Mutating a minibinder against RecX

The target is the bacterial regulatory protein RecX.

Target sequence: MRPIERKVYGKIKEKGISMDDVLEIIDSTSKQEMKKSFQDDCLFQSDKYFAKTIINSLLRSRLIKQEGNRFFKNEKKKEKE

Starting binder sequence: QTIRFRVRPANGFSDRLRVVSVRKIGDFLYVVFIFNGRVYRYRRDVMNFSLEEHADLIKEILKNFGASDLMISYRQ

A model of the two together, with the target as the first chain:
């Protein structure tokens, strides 16, 4: 899991996260930190691309699920109380 | 399944840039081109991208190598 993916995942609260929230996280992330995740060749892509790539990685790993326009941590990962 | 994208400049490519192939295989888009004699190969995860978003991504990559006003089409 890329460093930026771990950061985004950690910021998902009970209300979930939107694509705009992911874009804001990317915008507030240093170029050095983004390079750790996407290497130099990927840094010239748009933030929209990076946001979708992060979300796709989390979806493929089944760490999150989509409900409407928001993304939530997968309930299988949470202990039911 | 493979989808090939045709990349056409409105005003021609520069002598520095030659697009070799642009293909979608599964959920991944592969863009291969030659710029100033060097081969560049990019792979991008396009799961759940629309075809318009594929075109935008191809344009973003090639814009960094001097391409502008590109028309993108595809054929199975």
């Amino acid at each position: 899991m890329r460093p930026i993916e771990r950061k985004v995942y950690g910021k998902i609260k009970e209300k979930g996260i939107s694509m705009d929230d992911v874009l804001e996280i990317i915008d507030s992330t240093s170029k050095q930190e983004m390079k750790k995740s996407f290497q130099d060749d990927c840094l010239f892509q748009s933030d929209k691309y990076f946001a979708k790539t992060i979300i796709n990685s989390l979806l493929r790993s089944r760490l999150i699920k989509q409900e409407g326009n928001r993304f939530f941590k997968n309930e299988k990962k949470k202990e039911k109380e | 399944q493979t989808i090939r994208f045709r990349v056409r400049p409105a005003n021609g490519f520069s002598d520095r840039l030659r697009v070799v192939s642009v293909r979608k295989i599964g959920d991944f888009l592969y863009v291969v081109f030659i710029f100033n004699g060097r081969v560049y190969r990019y792979r991008r995860d396009v799961m759940n991208f629309s075809l318009e978003e594929h075109a935008d991504l191809i344009k973003e990559i090639l814009k960094n190598f001097g391409a502008s006003d590109l028309m993108i089409s595809y054929r199975q």

All structures here, and all verdicts on whether a mutation strengthens, weakens or preserves binding, are computed rather than measured.

The binder's Arg44 lies against target Gln45 and Tyr49, its Met47 against target Asn56, Leu59 and Arg60, and its Glu60 hydrogen-bonds to target Gln45 and Ser46. What follows from R44E, M47R and E60S together?

Predicted affinity falls sharply, and the mutant cannot be placed reliably on the target. A charge reversal, an arginine beside target Arg60 and a shortened hydrogen-bonding side chain could each contribute.

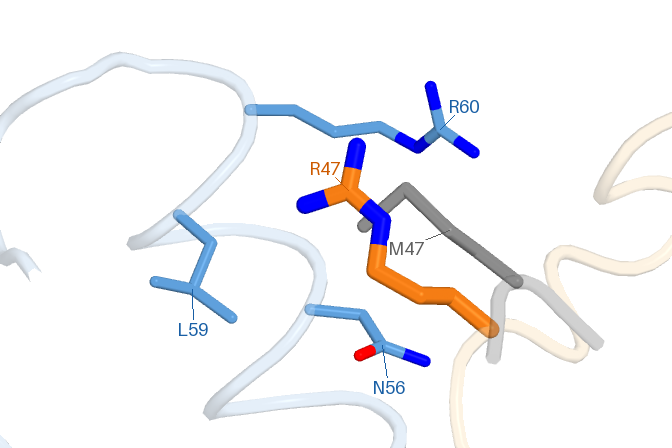
M47R near target Asn56, Leu59 and Arg60, with the old side chain gray, the new one orange and target residues blue. Dashes in these pictures mark polar contacts in a single prediction; the text counts only contacts that most of the models share.

What about P9A with R44L? Binder Pro9 has no lasting contact with RecX, while binder Arg44 rests on target Gln45 and Tyr49.

The pair is expected to reduce affinity, and no dependable complex emerges. Leucine lacks arginine's reach and polar tip, a plausible cause, though P9A might also affect the fold.

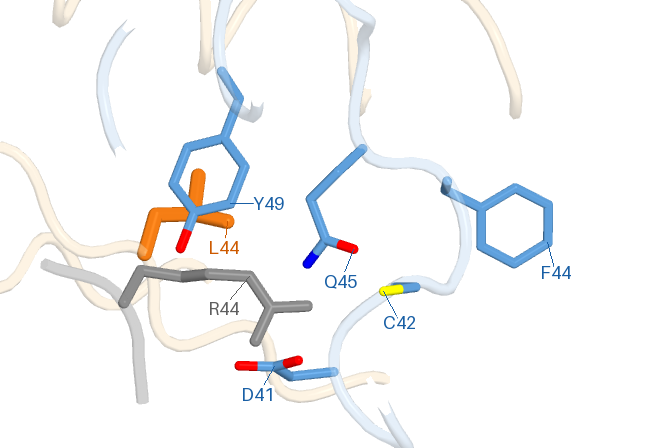
R44L beside target Asp41, Cys42, Phe44, Gln45 and Tyr49.

On the binder's helix, Glu53 forms salt bridges with target Lys48 and Lys52, Leu57 meets target Tyr49, and Asn64 meets target Phe44. How does a mutant with E53D, L57E and N64Y fare?

By the model, it is far less likely to bind, and its position is uncertain. Putting a charge where leucine covered an aromatic ring may be costly, but the three effects cannot be separated.

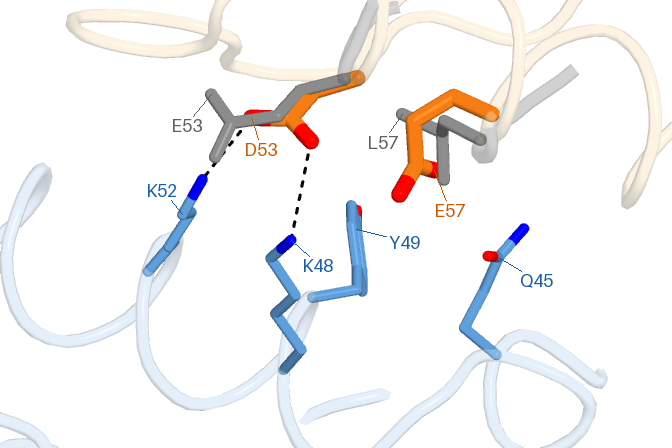
E53D and L57E with target Gln45, Lys48, Tyr49 and Lys52.

Binder Arg44 and Leu57 both touch target Tyr49, and the arginine also reaches target Gln45. What do R44E and L57M do?

Predicted affinity decreases greatly, leaving no trustworthy structure to inspect. Methionine keeps position 57 hydrophobic, so suspicion falls more on the new glutamate, which nearby target Asp41 could repel.

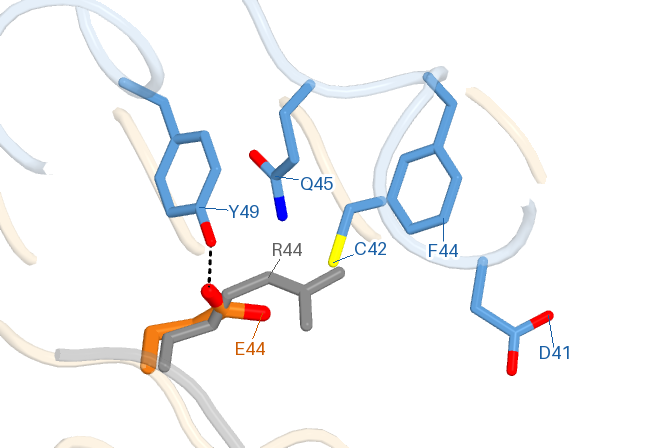
R44E among target Asp41, Cys42, Phe44, Gln45 and Tyr49.

Binder Asp27 pairs with target Arg60, binder Met47 lies across target Asn56, Leu59 and Arg60, and binder Glu53 pairs with target Lys48 and Lys52. What comes of D27Y, M47T and E53Y?

Predicted affinity is about unchanged, so the starting design remains the baseline. Tyr27 makes no steady contact. Thr47 keeps a backbone hydrogen bond to target Asn56 and bonds to target Arg60. Tyr53 lies along target Lys48, Tyr49 and Lys52 and bonds to the Tyr49 backbone. These contacts may offset the lost salt bridges.

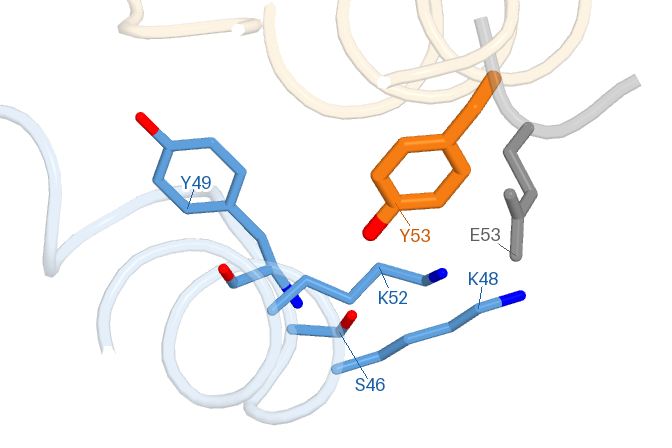
E53Y beside target Ser46, Lys48, Tyr49 and Lys52.

The binder's Asn64 sits against target Phe44. What does N64H do alone?

Predicted affinity rises, and this mutant becomes the baseline. His64 touches the same phenylalanine, and binder Glu60 now also leans on target Gln45. The flat histidine ring probably suits an aromatic neighbor better than a small amide does.

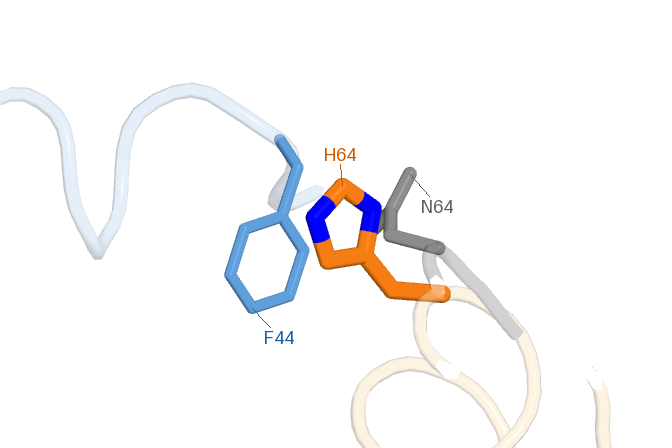
N64H next to target Phe44.

In the binder's helix, Leu57 contacts target Tyr49 and Ile61 contacts target Phe44. What is the effect of L57I with I61W?

The mutations are expected to reduce affinity greatly, and the binding arrangement becomes unclear. Isoleucine is the same size as leucine, so crowding by the much larger tryptophan seems the likelier cause.

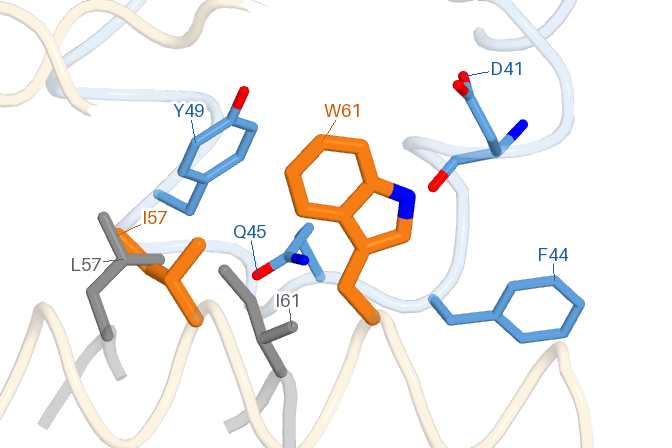
I61W and L57I with target Asp41, Phe44, Gln45 and Tyr49.

Binder Glu60 touches target Gln45 and Ser46, hydrogen-bonding to the serine's side chain and backbone. How does E60N compare?

Predicted affinity decreases. Asn60 touches target Phe44 and bonds to target Gln45, but the serine bonds vanish. Binder Arg44 also leaves target Tyr49 and trades its bond to the backbone of target Asp41 for a salt bridge. Asparagine is probably too short to reach the serine.

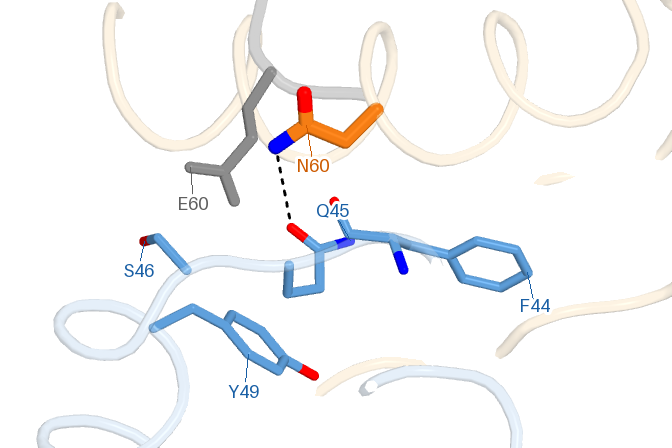
E60N near target Phe44, Gln45, Ser46 and Tyr49.

In a binder loop, Asn48 only grazes target Lys52, Asn56 and Leu59, while Phe49 rests on target Lys52. What happens with N48L and F49L?

The model makes this mutant much less likely to bind and finds no convincing placement for it. The loop may need the broad phenylalanine ring, the backbone shapes that asparagine allows, or both.

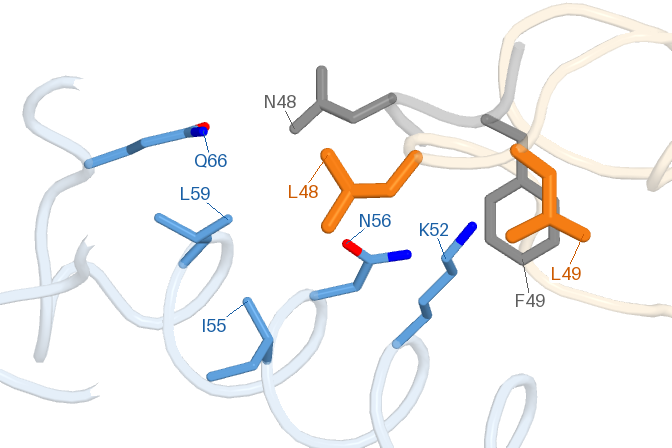
N48L and F49L with target Lys52, Ile55, Asn56, Leu59 and Gln66.

Binder Asp15 has no regular partner on RecX, binder Met47 covers target Asn56, Leu59 and Arg60, and binder Glu60 engages target Gln45 and Ser46. Where do D15P, M47W and E60Q lead?

Predicted affinity holds roughly level, and the baseline stays. Pro15 makes no steady contact, Trp47 keeps methionine's partners, and Gln60 bonds to target Gln45 and the Ser46 backbone. Binder Asn48 gains hydrogen bonds to target Lys52 and Asn56, while binder Glu53 loses target Lys48, so gains and losses may cancel.

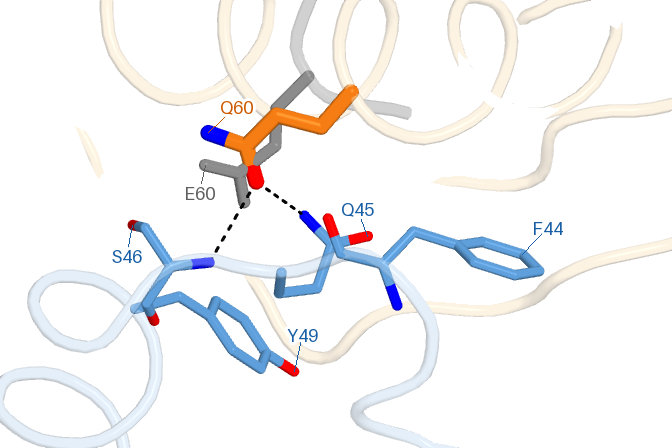
E60Q beside target Phe44, Gln45, Ser46 and Tyr49.

Binder Glu53 is salt-bridged to target Lys48 and Lys52. What does E53R bring?

Predicted affinity falls steeply, with no well-defined complex. Since uncharged tyrosine was tolerated here in an earlier combination, repulsion between arginine and the lysines is a better explanation than lost salt bridges alone.

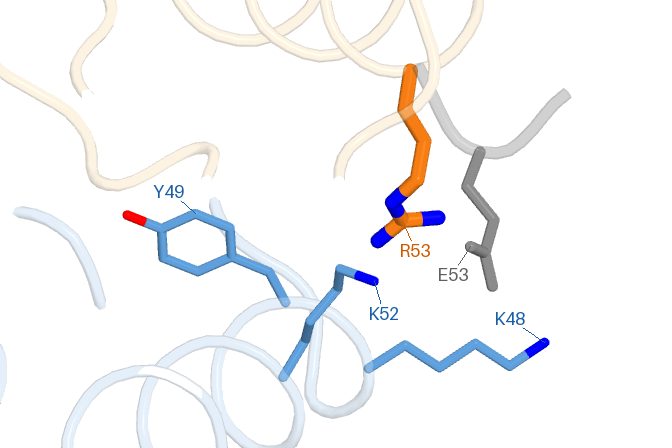
E53R near target Lys48, Tyr49 and Lys52.

Binder Asp45 touches target Asn56 and pairs with target Arg60, while binder Glu60 bonds to target Ser46. How do D45T and E60W work out?

They are expected to reduce affinity severely, and the new contacts cannot be read with confidence. Threonine removes a charge complementary to the arginine, and tryptophan may fit poorly against the target's polar loop. Either could be responsible.

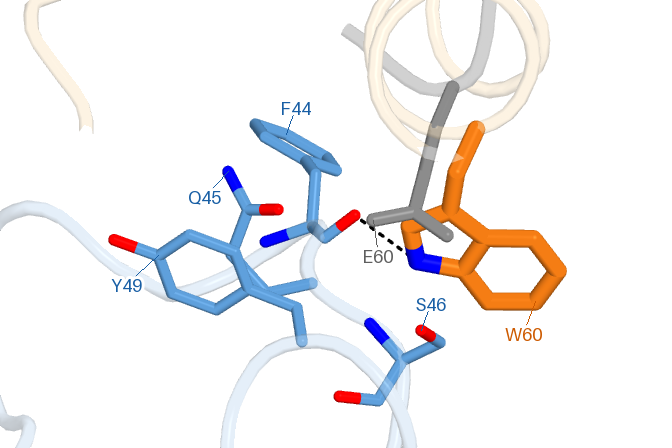
E60W with target Phe44, Gln45, Ser46 and Tyr49.

Binder Phe28 brushes target Arg60. Binder Arg44 now bonds to the backbone of target Asp41 and lies on target Cys42 and Tyr49. What results from F28L with R44V?

Predicted affinity decreases by a wide margin, and the model settles on no clear fit. Valine can copy neither arginine's reach nor its side-chain hydrogen bond, although F28L could also disturb the binder's sheet.

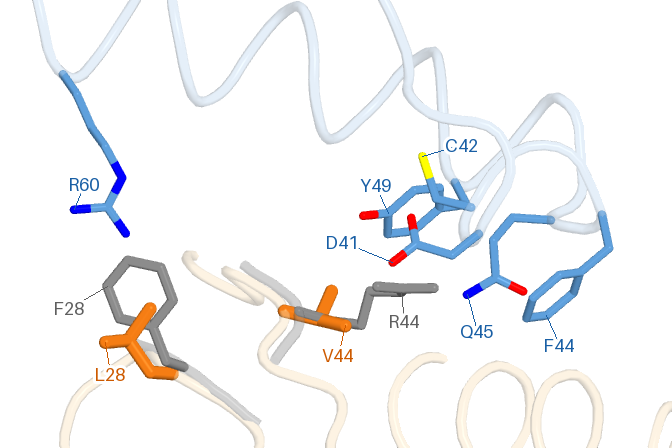
R44V and F28L overlaid on the baseline pose, with target Asp41, Cys42, Phe44, Gln45, Tyr49 and Arg60.

What if E60L alone replaces the binder glutamate that touches target Gln45 and bonds to target Ser46?

Binding becomes far less likely by the model, and no reliable geometry results. A leucine side chain cannot form hydrogen bonds, which suggests that this site needs polar contact as well as bulk.

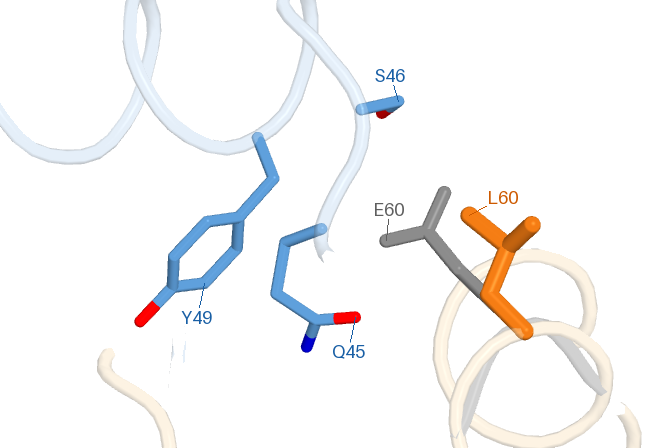
E60L overlaid on the baseline pose, with target Gln45, Ser46 and Tyr49.

Binder Phe49 leans on target Lys52, and binder Glu60 holds target Ser46. What is the result of F49L plus E60S?

Predicted affinity falls a long way, and the complex is poorly defined. Both side chains shrink, so the mutant plausibly loses packing in one place and hydrogen-bonding reach in the other.

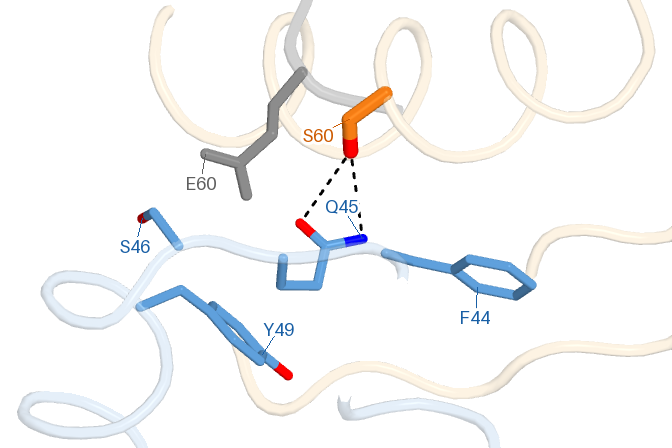
E60S near target Phe44, Gln45, Ser46 and Tyr49.

The binder's Met47 meets target Asn56, Leu59 and Arg60, its Phe49 meets target Lys52, and its Glu60 meets target Gln45 and Ser46. What do M47Y, F49W and E60H do together?

Predicted affinity decreases sharply. Tyr47 keeps target Asn56 and Arg60 but loses Leu59, and Trp49 covers target Tyr49 and Lys52. His60 merely skims the target loop. Losing the serine bonds may matter most, though binder Arg44 also loses its bond to target Asp41, and binder Glu53 its bridge to target Lys48.

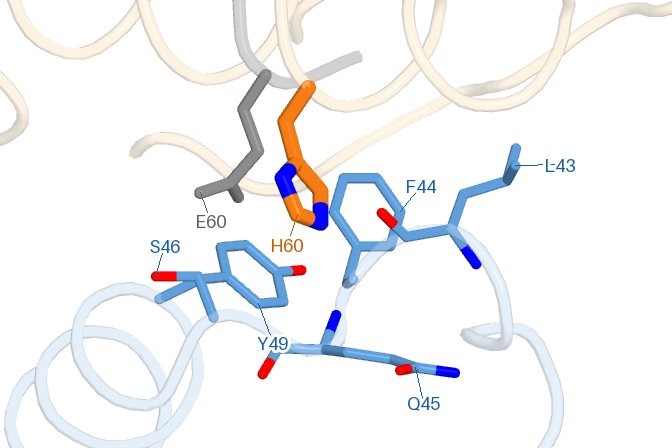
E60H beside target Leu43, Phe44, Gln45, Ser46 and Tyr49.

Binder Met47 spans target Asn56, Leu59 and Arg60, binder Leu57 touches target Tyr49, and binder Glu60 bonds to target Ser46. What about M47W, L57V and E60Q?

The combination is expected to enhance affinity, and all three mutations enter the baseline. Trp47 and Val57 keep the old partners, while Gln60 bonds to target Gln45 and to both the side chain and backbone of Ser46. Binder Asn48 bonds to target Lys52 and Asn56, and binder Phe49 gains target Tyr49, though binder Glu53 loses target Lys48. M47W and E60Q gave no net gain alongside D15P, so the smaller valine may let the surfaces settle together, or the proline may have masked a benefit.

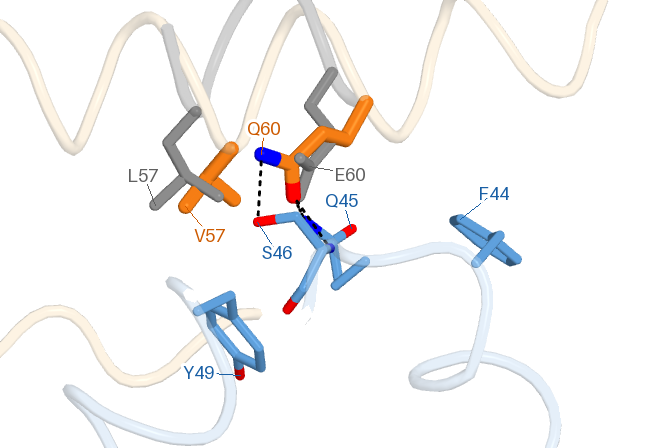
E60Q and L57V with target Phe44, Gln45, Ser46 and Tyr49.

Neither Tyr40, on a binder strand, nor Lys63, on the binder's helix, has a persistent contact with RecX. What do Y40E and K63S change?

Predicted affinity increases, and both mutations join the baseline. Glu40 and Ser63 make no steady contact either, so the contacts do not explain the gain. A more negative binder might suit this lysine-rich target, but that is conjecture.

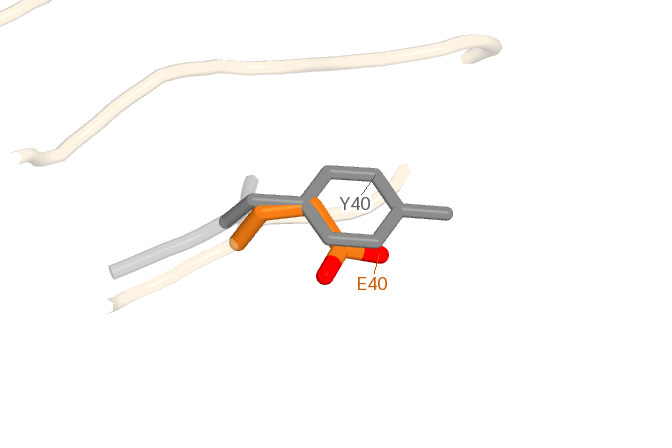
Y40E, with no target residue near enough to draw.

In this baseline, binder Asp45 only lightly touches target Tyr49 and Thr53. How does D45M turn out?

Predicted affinity falls heavily. Met45 just brushes target Tyr49 and Arg60, but its neighbors shift. Binder Tyr42 loses target Asp41, and binder Arg44 gives up target Asp41 and Cys42 for a bond to the backbone of target Leu43. The aspartate may help position this strand, and its charge may suit nearby target Arg60.

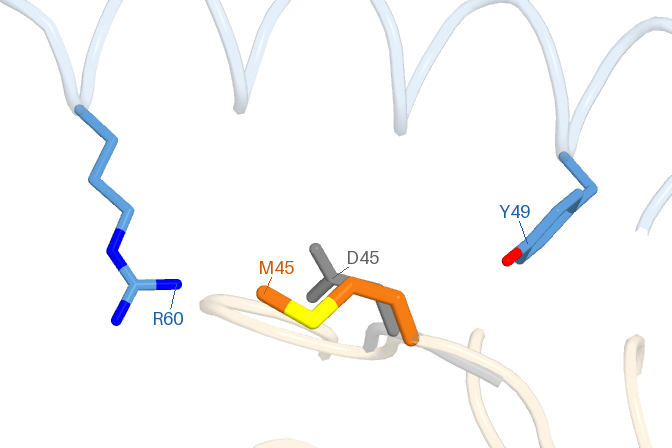
D45M near target Tyr49 and Arg60.

The best design carries Y40E, M47W, L57V, E60Q, K63S and N64H. Its predicted affinity is far above that of the start, and its interface is modelled with confidence.

Final binder sequence: QTIRFRVRPANGFSDRLRVVSVRKIGDFLYVVFIFNGRVERYRRDVWNFSLEEHADVIKQILSHFGASDLMISYRQ

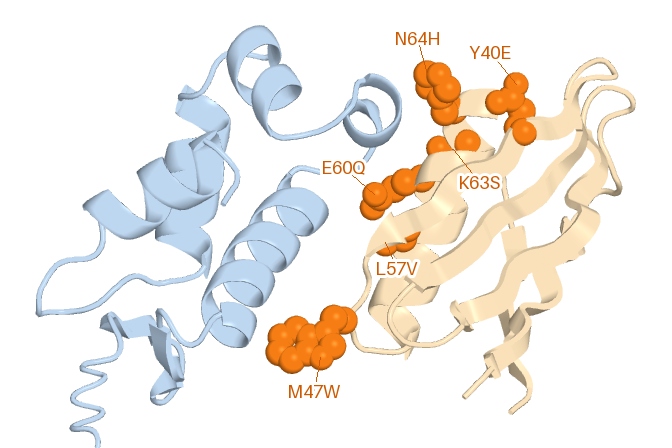
The whole final complex, with the target pale blue, the binder pale orange and side chains that differ from the start as orange spheres.

The predictions favor a binder that covers two aromatic residues of RecX. Binder Tyr42, Ile61 and His64 surround target Phe44, while binder Arg44, Phe49 and Val57 surround target Tyr49. Histidine at 64 is the only improvement shown in isolation. Binder position 60 does best with a long polar side chain, glutamine or glutamate, that reaches target Gln45 and Ser46. Arginine at binder position 44 adds a bond to the backbone of target Asp41.

Along the target helix, the predictions favor binder Asn48 bonding to target Lys52 and Asn56, with binder Glu53 and Asp27 facing target Lys52 and Arg60, respectively. Binder position 47 appears more permissive, perhaps because it bonds to target Asn56 through its backbone, and tryptophan fits there.

On the binder, the predictions argue against a positive charge at 53, a short or hydrophobic residue at 60, and replacing Asp45, however slight its contacts look. Less directly, the combined mutations warn against losing Arg44 or Phe49, placing a charge at 57, or enlarging Ile61 to tryptophan.